Engineer: The target is a putative nickel-responsive regulator from Myxococcota: MNDPLVRFGVAMESSLLEQFDALVEARGGTRSEALRDLARAAVTRAQVEKGVEAVATLTLIYDHHVRDLTEKLTEVQHELGDAVRSTLHIHLDHDKCLEIVVMHGRSDVLQAQADRILAMKGVLHGALELFAHGGRRSPAHSHSHGSHPHSHAVILPPPAKRAPVKRARNKPGH

The starting minibinder is: MIIIEIDGVTLEITRISEDRRRVKIKFKEGDKSFENTVIIPSSASITLEVYKDGKVTKIEIKPQ

This is the structural model for those sequences.
């Protein structure tokens, strides 16, 4: 038990909890695990906003026929310079490409450039996954609870998975 | 299974069915290693570029 669990209670609107429980059931696991994952993501996001050394992967699916998109992607990667350590390009079909960009650099810089890419016309799906590089100096051992690194094995199905989803329904009201 | 390792980047490709392959890209930075996994059509082509010290190593993997 490297990091003991602490119990606490949570009050939540019944309709929100019902929706949350449906997500937990679809994903598998427990309510507690899902809440811990959300809390961990929020803590990580706060660290990213402060600007720390991080390793990251940017995964994106895009339509390579969109005018100038490939050139714009190359320009952003060129601006990132030495932060880009590797790219994996997969030609999924005659319209779509999947790209995974492996990066190391300041988290706020990586996030800003990823946001530029993800906002480009022709980018159909994407996500940035960041791991803070120990923030303040080697924190840490991020415990390998069998677990480190946390494998963010995002299994990106062929693009069809995202196209039919009801996107507007999941907005929390912003 | 195809395994390629260049400058701390590892690419593993495994056929998991007649029409699908699993592609895992793993990288190591310092004492941490991170990985992403995607499942792609077996017909997809794959290009890996690894950058180090101003050099680019490019590997292309054809379908099948």
């Amino acid at each position: 038990m490297n990091d003991p669990l602490v119990r606490f209670g949570v009050a939540m609107e019944s309709s929100l909890l019902e929706q949350f429980d449906a997500l937990v059931e679809a994903r598998g696991g427990t309510r507690s695990e899902a809440l811990r994952d959300l809390a961990r993501a929020a803590v990580t996001r706060a660290q990213v906003e402060k600007g720390v050394e991080a390793v990251a992967t940017l995964t994106l699916i895009y339509d390579h026929h969109v005018r100038d998109l490939t050139e714009k992607l190359t320009e952003v990667q060129h601006e990132l310079g030495d932060a880009v350590r590797s790219t994996l390009h997969i030609h999924l079909d005659h319209d779509k490409c999947l790209e995974i960009v492996v990066m190391h650099g300041r988290s706020d810089v990586l996030q800003a450039q990823a946001d530029r890419i993800l906002a480009m016309k022709g980018v159909l799906h994407g996500a940035l996954e960041l791991f803070a590089h120990g923030g303040r100096r080697s924190p840490a051992h991020s415990h390998s609870h069998g677990s480190h690194p946390h494998s963010h094995a995002v299994i990106l199905p062929p693009p069809a998975k995202r196209a039919p989803v009801k996107r507007a329904r999941n907005k929390p009201g912003h | 299974m195809i395994i390629i390792e260049i400058d701390g980047v590892t690419l593993e490709i495994t056929r998991i069915s007649e029409d699908r392959r699993r592609v895992k890209i793993k990288f190591k930075e310092g004492d941490k290693s991170f990985e992403n996994t995607v499942i792609i059509p077996s017909s997809a082509s794959i290009t890996l570029e690894v950058y180090k010290d101003g050099k680019v190593t490019k590997i292309e993997i054809k379908p099948q």

Analyst: All structures and binding outcomes here are predicted rather than measured.

Engineer: What does E35L+Y51H do to the binder?

Analyst: It is expected to hurt badly, so the starting design remains our reference. Binder Y51 lies against target V84 through T87 and pairs its backbone with R85, while binder E35 has no stable contact. The mutant cannot be placed reliably on the target. Losing the larger ring may matter, but the changes are not separated.

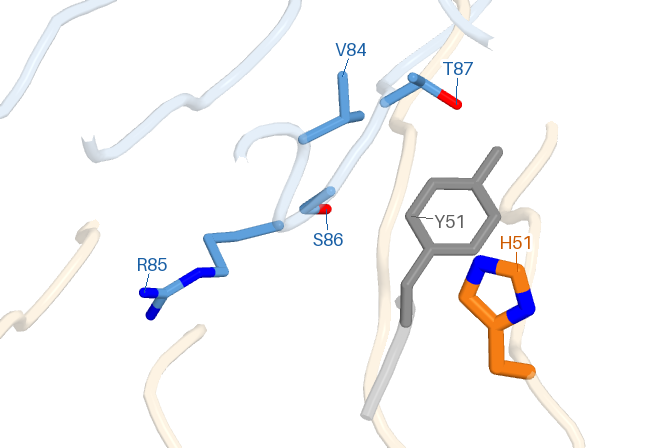
Y51H is shown with the old side chain in gray, the new one in orange, and target V84, R85, S86 and T87 in blue. These views use one predicted model apiece and draw its polar contacts as dashes; a bond that most other predictions lack is treated as absent in the text.

Engineer: How about V38K+V50W?

Analyst: This is a far poorer predicted binder, again without a dependable pose. In the reference, V38 rests on target L98 and V50 only grazes target R85 and S86. A charge beside leucine or a bulky ring in limited space could each be responsible.

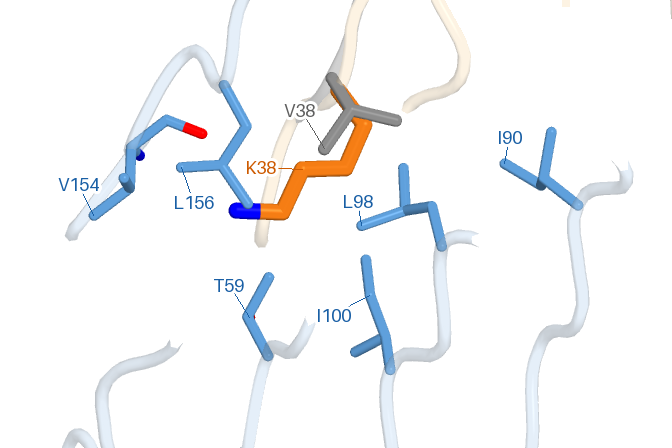
V38K is shown with target T59, I90, L98 and I100.

Engineer: And V9D+I46E?

Analyst: The pair is computed to be strongly unfavorable. Binder I46 originally covers target I90, and binder V9 brushes target S86. No trustworthy pose emerges for the mutant, plausibly because burying carboxylates strips them of water without compensation.

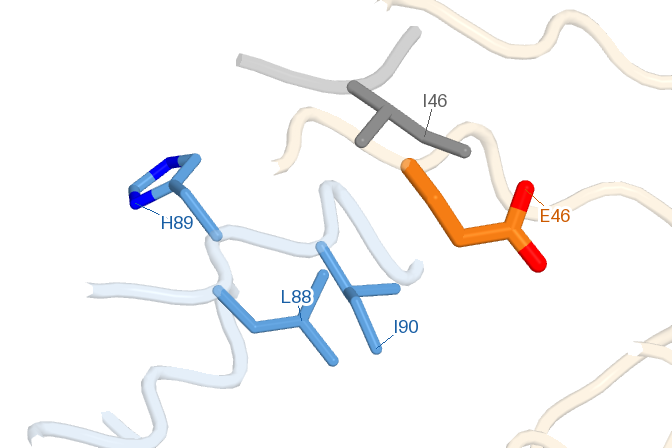
I46E appears with target L88, H89 and I90.

Engineer: What happens with L11S+E29M?

Analyst: It is expected to hurt a great deal. Serine gives up binder L11's contact with target L88. Binder E29 had a salt bridge to target R85 and a hydrogen bond to H104; in a shifted pose, methionine instead lies against target A54, V55, H104 and H133. That new packing apparently cannot make up for the losses.

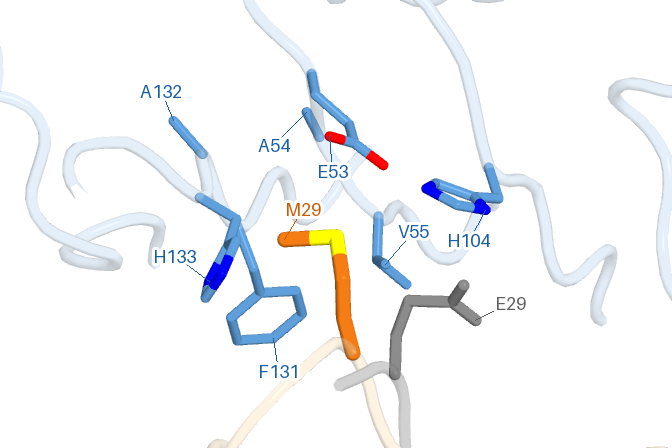
E29M is shown with target A54, V55, H104 and H133.

Engineer: What about E29R+F34P?

Analyst: That mutant is a poorer predicted binder. The pose moves, and binder R29 finds no lasting partner where glutamate paired with target R85. Binder F34 touched target V55 and F131, whereas proline keeps only F131. Proline also lacks the backbone NH used in strand pairing, so either change could be costly.

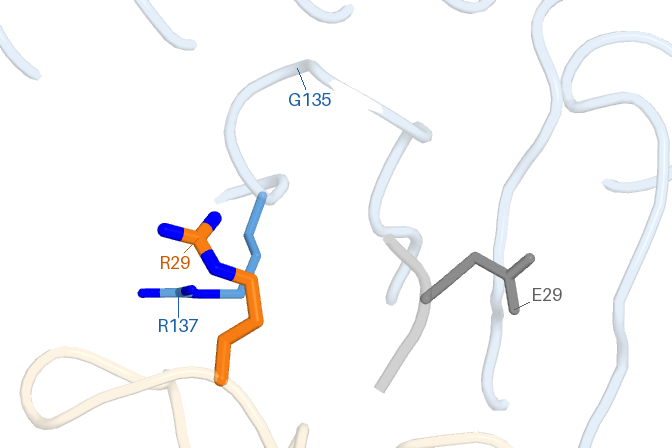
E29R appears with target G135 and R137.

Engineer: How does F27Y+N36K fare?

Analyst: It is expected to help, and becomes the reference. Binder Y27 keeps the ring's contacts with target V55 and V102 and adds packing and a hydrogen bond to R85. Binder N36 hydrogen-bonded to target T57 and T59; with the pose adjusted, lysine lies along those threonines and I100 and forms a salt bridge to E129. Both side chains seem to suit a nonpolar patch with a charged neighbor, though neither can be credited alone.

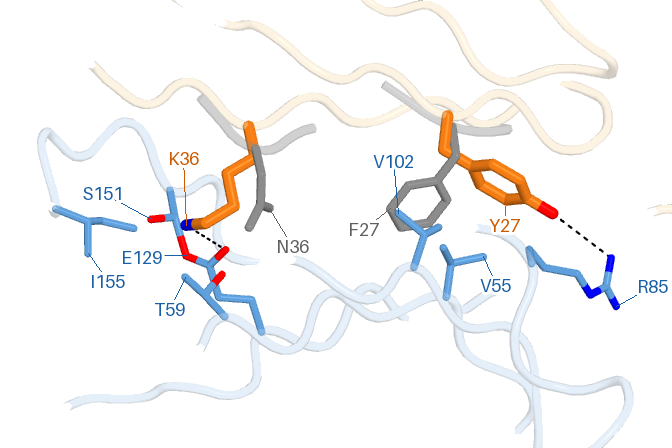
N36K and F27Y are shown with target V55, T59, R85, V102 and E129.

Engineer: What does T37S+S45E do?

Analyst: It is computed to be neutral, so the reference stays. Binder position 37 only skims the target near H152 and A153, before and after. Binder position 45 bonds to target H91 backbone to backbone, which glutamate does just as serine did.

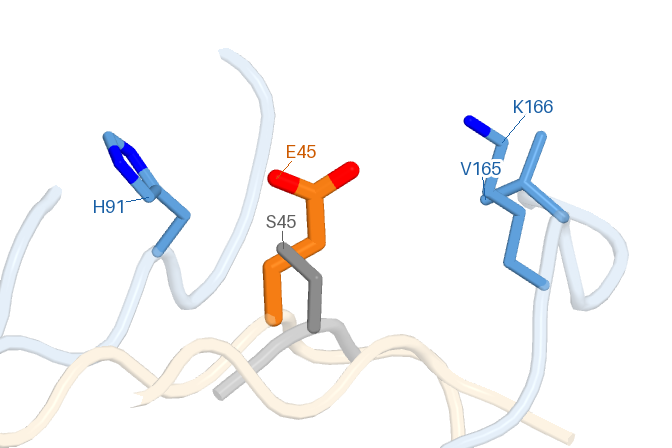
S45E appears with target H91, V165 and K166.

Engineer: And K28R+K32W?

Analyst: This is a better predicted binder, and both changes join the reference. Binder K32 hardly reached target G134, but tryptophan spreads across target E53, A54, V55, H104, A132 and H133. Binder D31 also settles against target H133. Since binder position 28 has no steady contact either way, the broad indole ring is the likelier cause, although it is not tested alone.

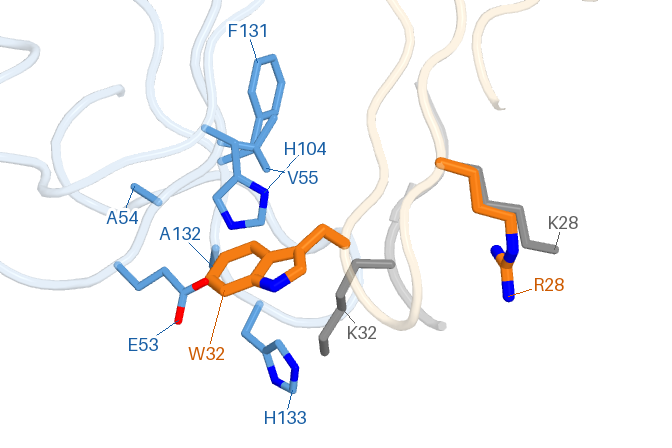
K32W and K28R are shown with target E53, A54, V55, H104, A132 and H133.

Engineer: What comes of E29D+I40V?

Analyst: Predicted binding is about the same, and neither change is kept. Binder D29 retains the salt bridge to target R85 but drops the hydrogen bond to H104, which now bonds to binder Y27. Binder V40 covers target I90 and L92 as isoleucine did. Shorter side chains of the same chemistry appear sufficient.

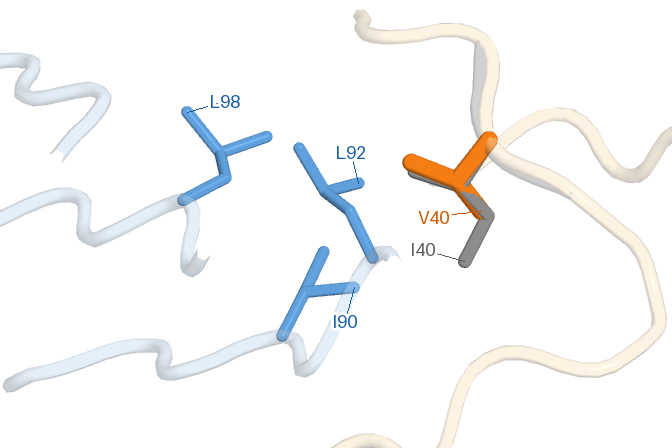
I40V appears with target I90, L92 and L98.

Engineer: How about Y27F+E29Y?

Analyst: It is computed to be unfavorable. Target R85 loses both the hydrogen bond from binder Y27 and the salt bridge from binder E29. The new Y29 lies against target V55 and H104 and hydrogen-bonds to the latter, but the pose shifts and contacts elsewhere slip. Leaving the arginine without these partners is a plausible cause.

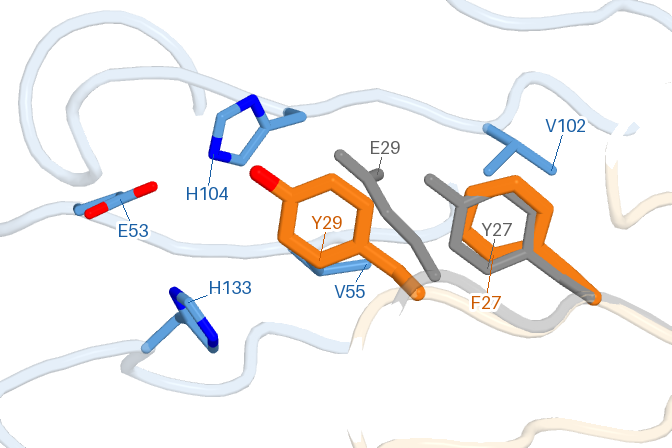
Y27F and E29Y are shown with target V55, V102 and H104.

Engineer: What is the result for L11F+K36D?

Analyst: The mutant is a much poorer predicted binder. Binder F11 still meets target L88, as leucine did. Binder D36, in an altered pose, touches target H152 and loses lysine's contacts with T57, T59, I100 and E129. A short acid replacing the partner of a glutamate looks like the main problem, though the larger F11 may contribute.

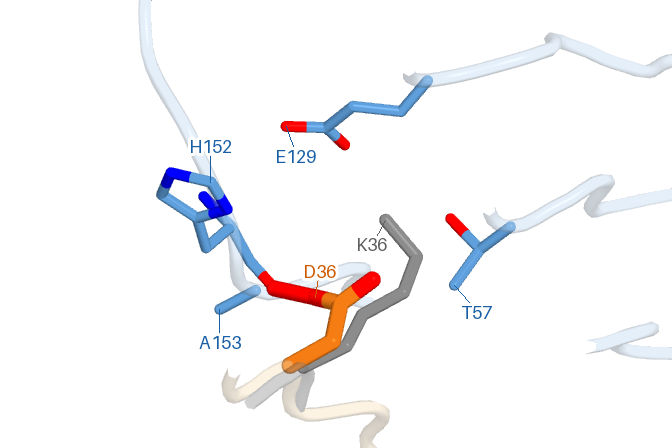
K36D appears with target T57, E129, H152 and A153.

Engineer: And P41L+Y51L?

Analyst: Together they are expected to hurt. Binder P41 only brushed target L92, and leucine there makes no stable contact. The pose shifts, and binder L51 keeps the backbone bond to target R85 but packs against that residue alone, where tyrosine spanned V84 through T87. This suggests the ring's coverage matters beyond strand pairing.

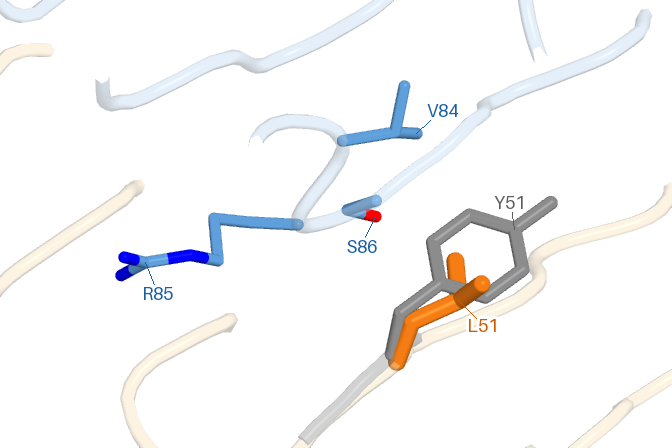
Y51L is shown with target V84, R85 and S86.

Engineer: What does A44V+L48R give?

Analyst: It gives a poorer predicted binder. Binder V44 presses on target I90, which alanine only grazed, while binder R48 gives up leucine's close contact with target L88. The backbone bond between binder S45 and target H91 also disappears. Charge beside a hydrophobic residue, extra bulk in the binder's loop, or both may be responsible.

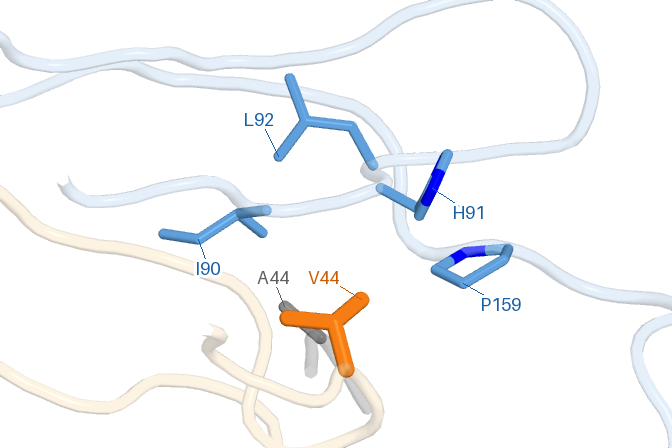
A44V appears with target I90, H91 and L92.

Engineer: What about A44T+L48Y?

Analyst: This too is computed to be unfavorable. Binder T44 sits more firmly on target I90, H91 and L92 than alanine, and binder Y48 keeps the contact with target L88. However, binder S45 and E49 lose their backbone bonds to target H91 and S86. Both mutants with a branched residue at binder position 44 lose the H91 bond, hinting at a disturbed strand pairing, but both also alter position 48.

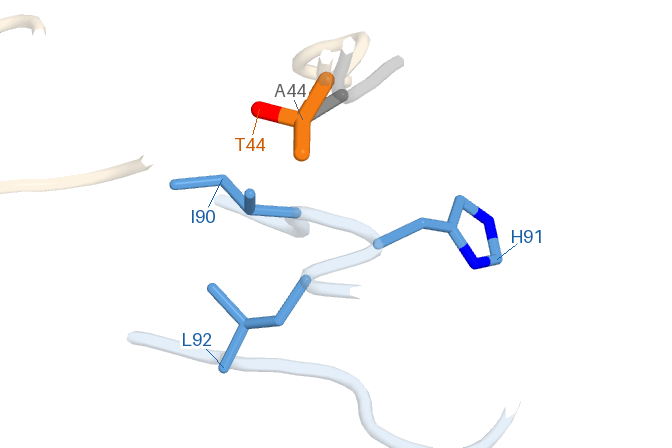
A44T is shown with target I90, H91 and L92.

Engineer: How does L48M+E49K compare?

Analyst: It is expected to make little difference, so the reference holds. Methionine, flexible and nonpolar, takes over binder L48's contact with target L88. Binder position 49 keeps its bonds to target S86 and T87; they use its backbone, which probably explains why reversing the charge is tolerated.

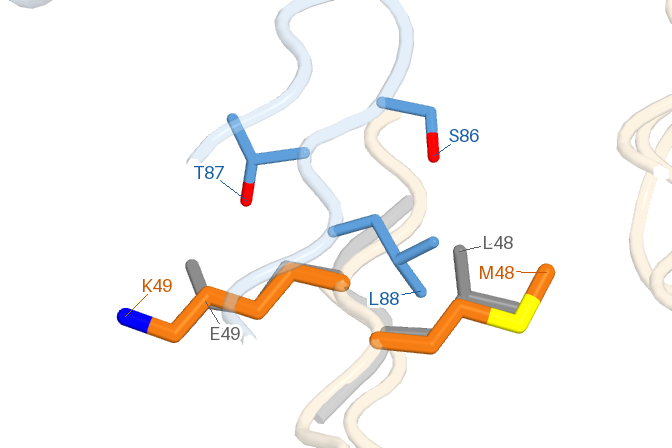
E49K and L48M appear with target S86, T87 and L88.

Engineer: And I46Q+T47I?

Analyst: The pair is computed to be about neutral and is not carried forward. Binder Q46 still rests on target I90, and binder I47 preserves the backbone pairing with target H89. The pose shifts, and binder Y27 and Y51 lose their hydrogen bonds to target R85 and T87, so those bonds seem dispensable in this setting.

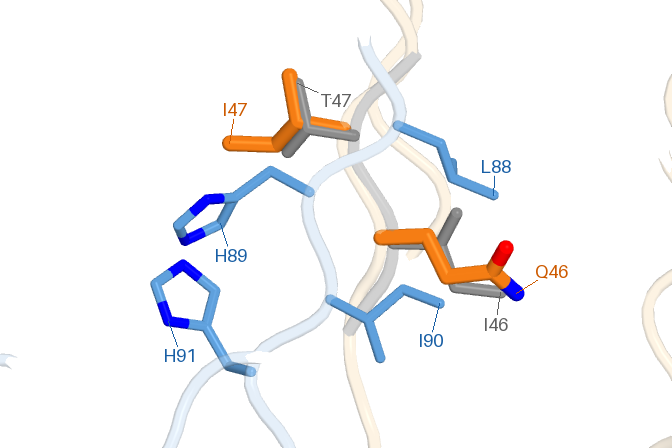
T47I and I46Q are shown with target L88, H89, I90 and H91.

Engineer: What happens with E29Q+Y51E?

Analyst: That combination is expected to hurt. Binder Q29 offers target R85 a hydrogen bond in place of the salt bridge and no longer bonds to H104. In the shifted pose, binder E51 retains its backbone bond but loses tyrosine's packing and sits near target D82. Weaker attraction at one site and repulsion at the other could both contribute.

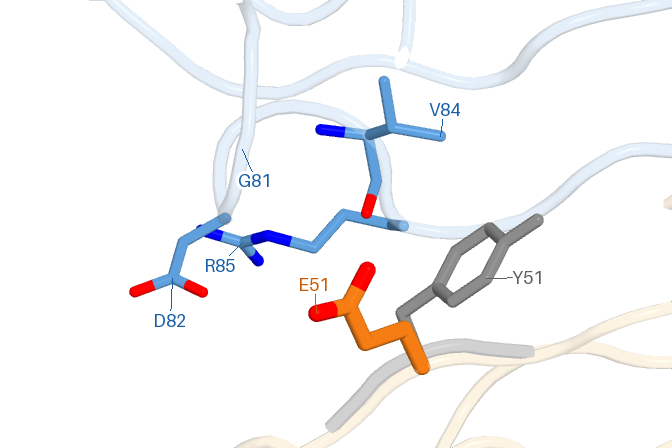
Y51E appears with target G81, D82, V84 and R85.

Engineer: How about E29D+E49V?

Analyst: It is a comparable predicted binder, leaving the reference unchanged. Binder D29 again holds the salt bridge to target R85, while binder Y27 takes over the bond to target H104. Binder V49 makes the same backbone bonds to target S86 and T87 as glutamate.

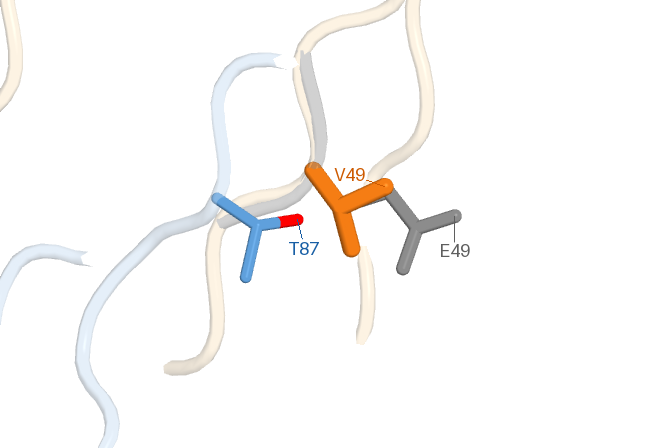
E49V is shown with target T87.

Engineer: What does W32M+K36Y do?

Analyst: It is computed to be highly unfavorable. Binder M32 keeps target V55, A132 and H133 but loses tryptophan's reach to E53, A54 and H104. With the pose displaced, binder Y36 hydrogen-bonds to target T59 and touches I100, H152 and V154, but the salt bridge to E129 is gone. Either loss could explain the drop.

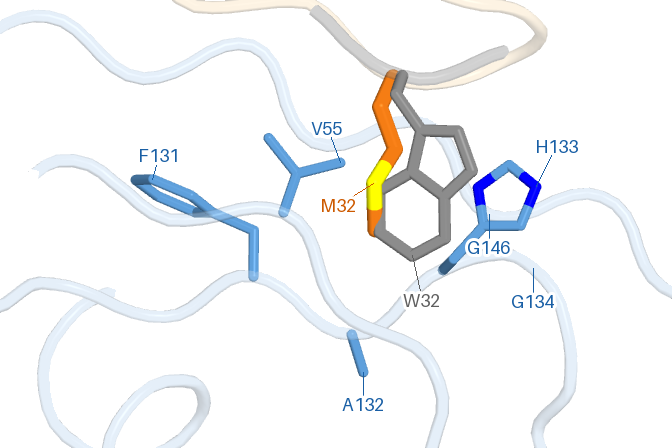
W32M appears with target V55, F131, A132 and H133.

Engineer: Which design is best overall?

Analyst: The one carrying F27Y+K28R+K32W+N36K, a far better predicted binder than the start: MIIIEIDGVTLEITRISEDRRRVKIKYREGDWSFEKTVIIPSSASITLEVYKDGKVTKIEIKPQ

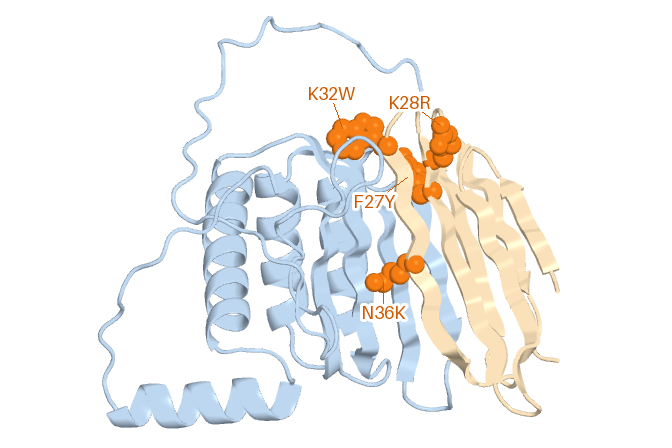
The whole final complex has the target in pale blue, the binder in pale orange, and side chains that differ from the start as orange spheres.

Engineer: What does this target want from a binder?

Analyst: The predictions favor a binder strand whose positions 45, 47, 49 and 51 pair through the backbone with target H91, H89, T87 and R85. Side chains can vary at the first three, but tyrosine is favored at 51, where every replacement belongs to a poorer mutant. Alongside, binder L11, I25 and L48 cover target L88, while binder V38, I40 and I46 cover target I90, L92 and L98. This patch accepts V40, Q46 or M48 in the binder, but charged residues at 38, 46 or 48 accompany poorer predicted binding.

Across the rest of the target's sheet, the predictions favor aromatics at binder positions 27, 32 and 34 around target V55, notably tryptophan at 32. They also favor complementary charges: glutamate or aspartate at binder 29 for target R85, and lysine at binder 36 for target E129. They argue against removing those charges, putting proline at binder 34, placing an acid near target D82, or adding a branched side chain at binder 44. Because the changes come in pairs, each preference at a single position remains an inference.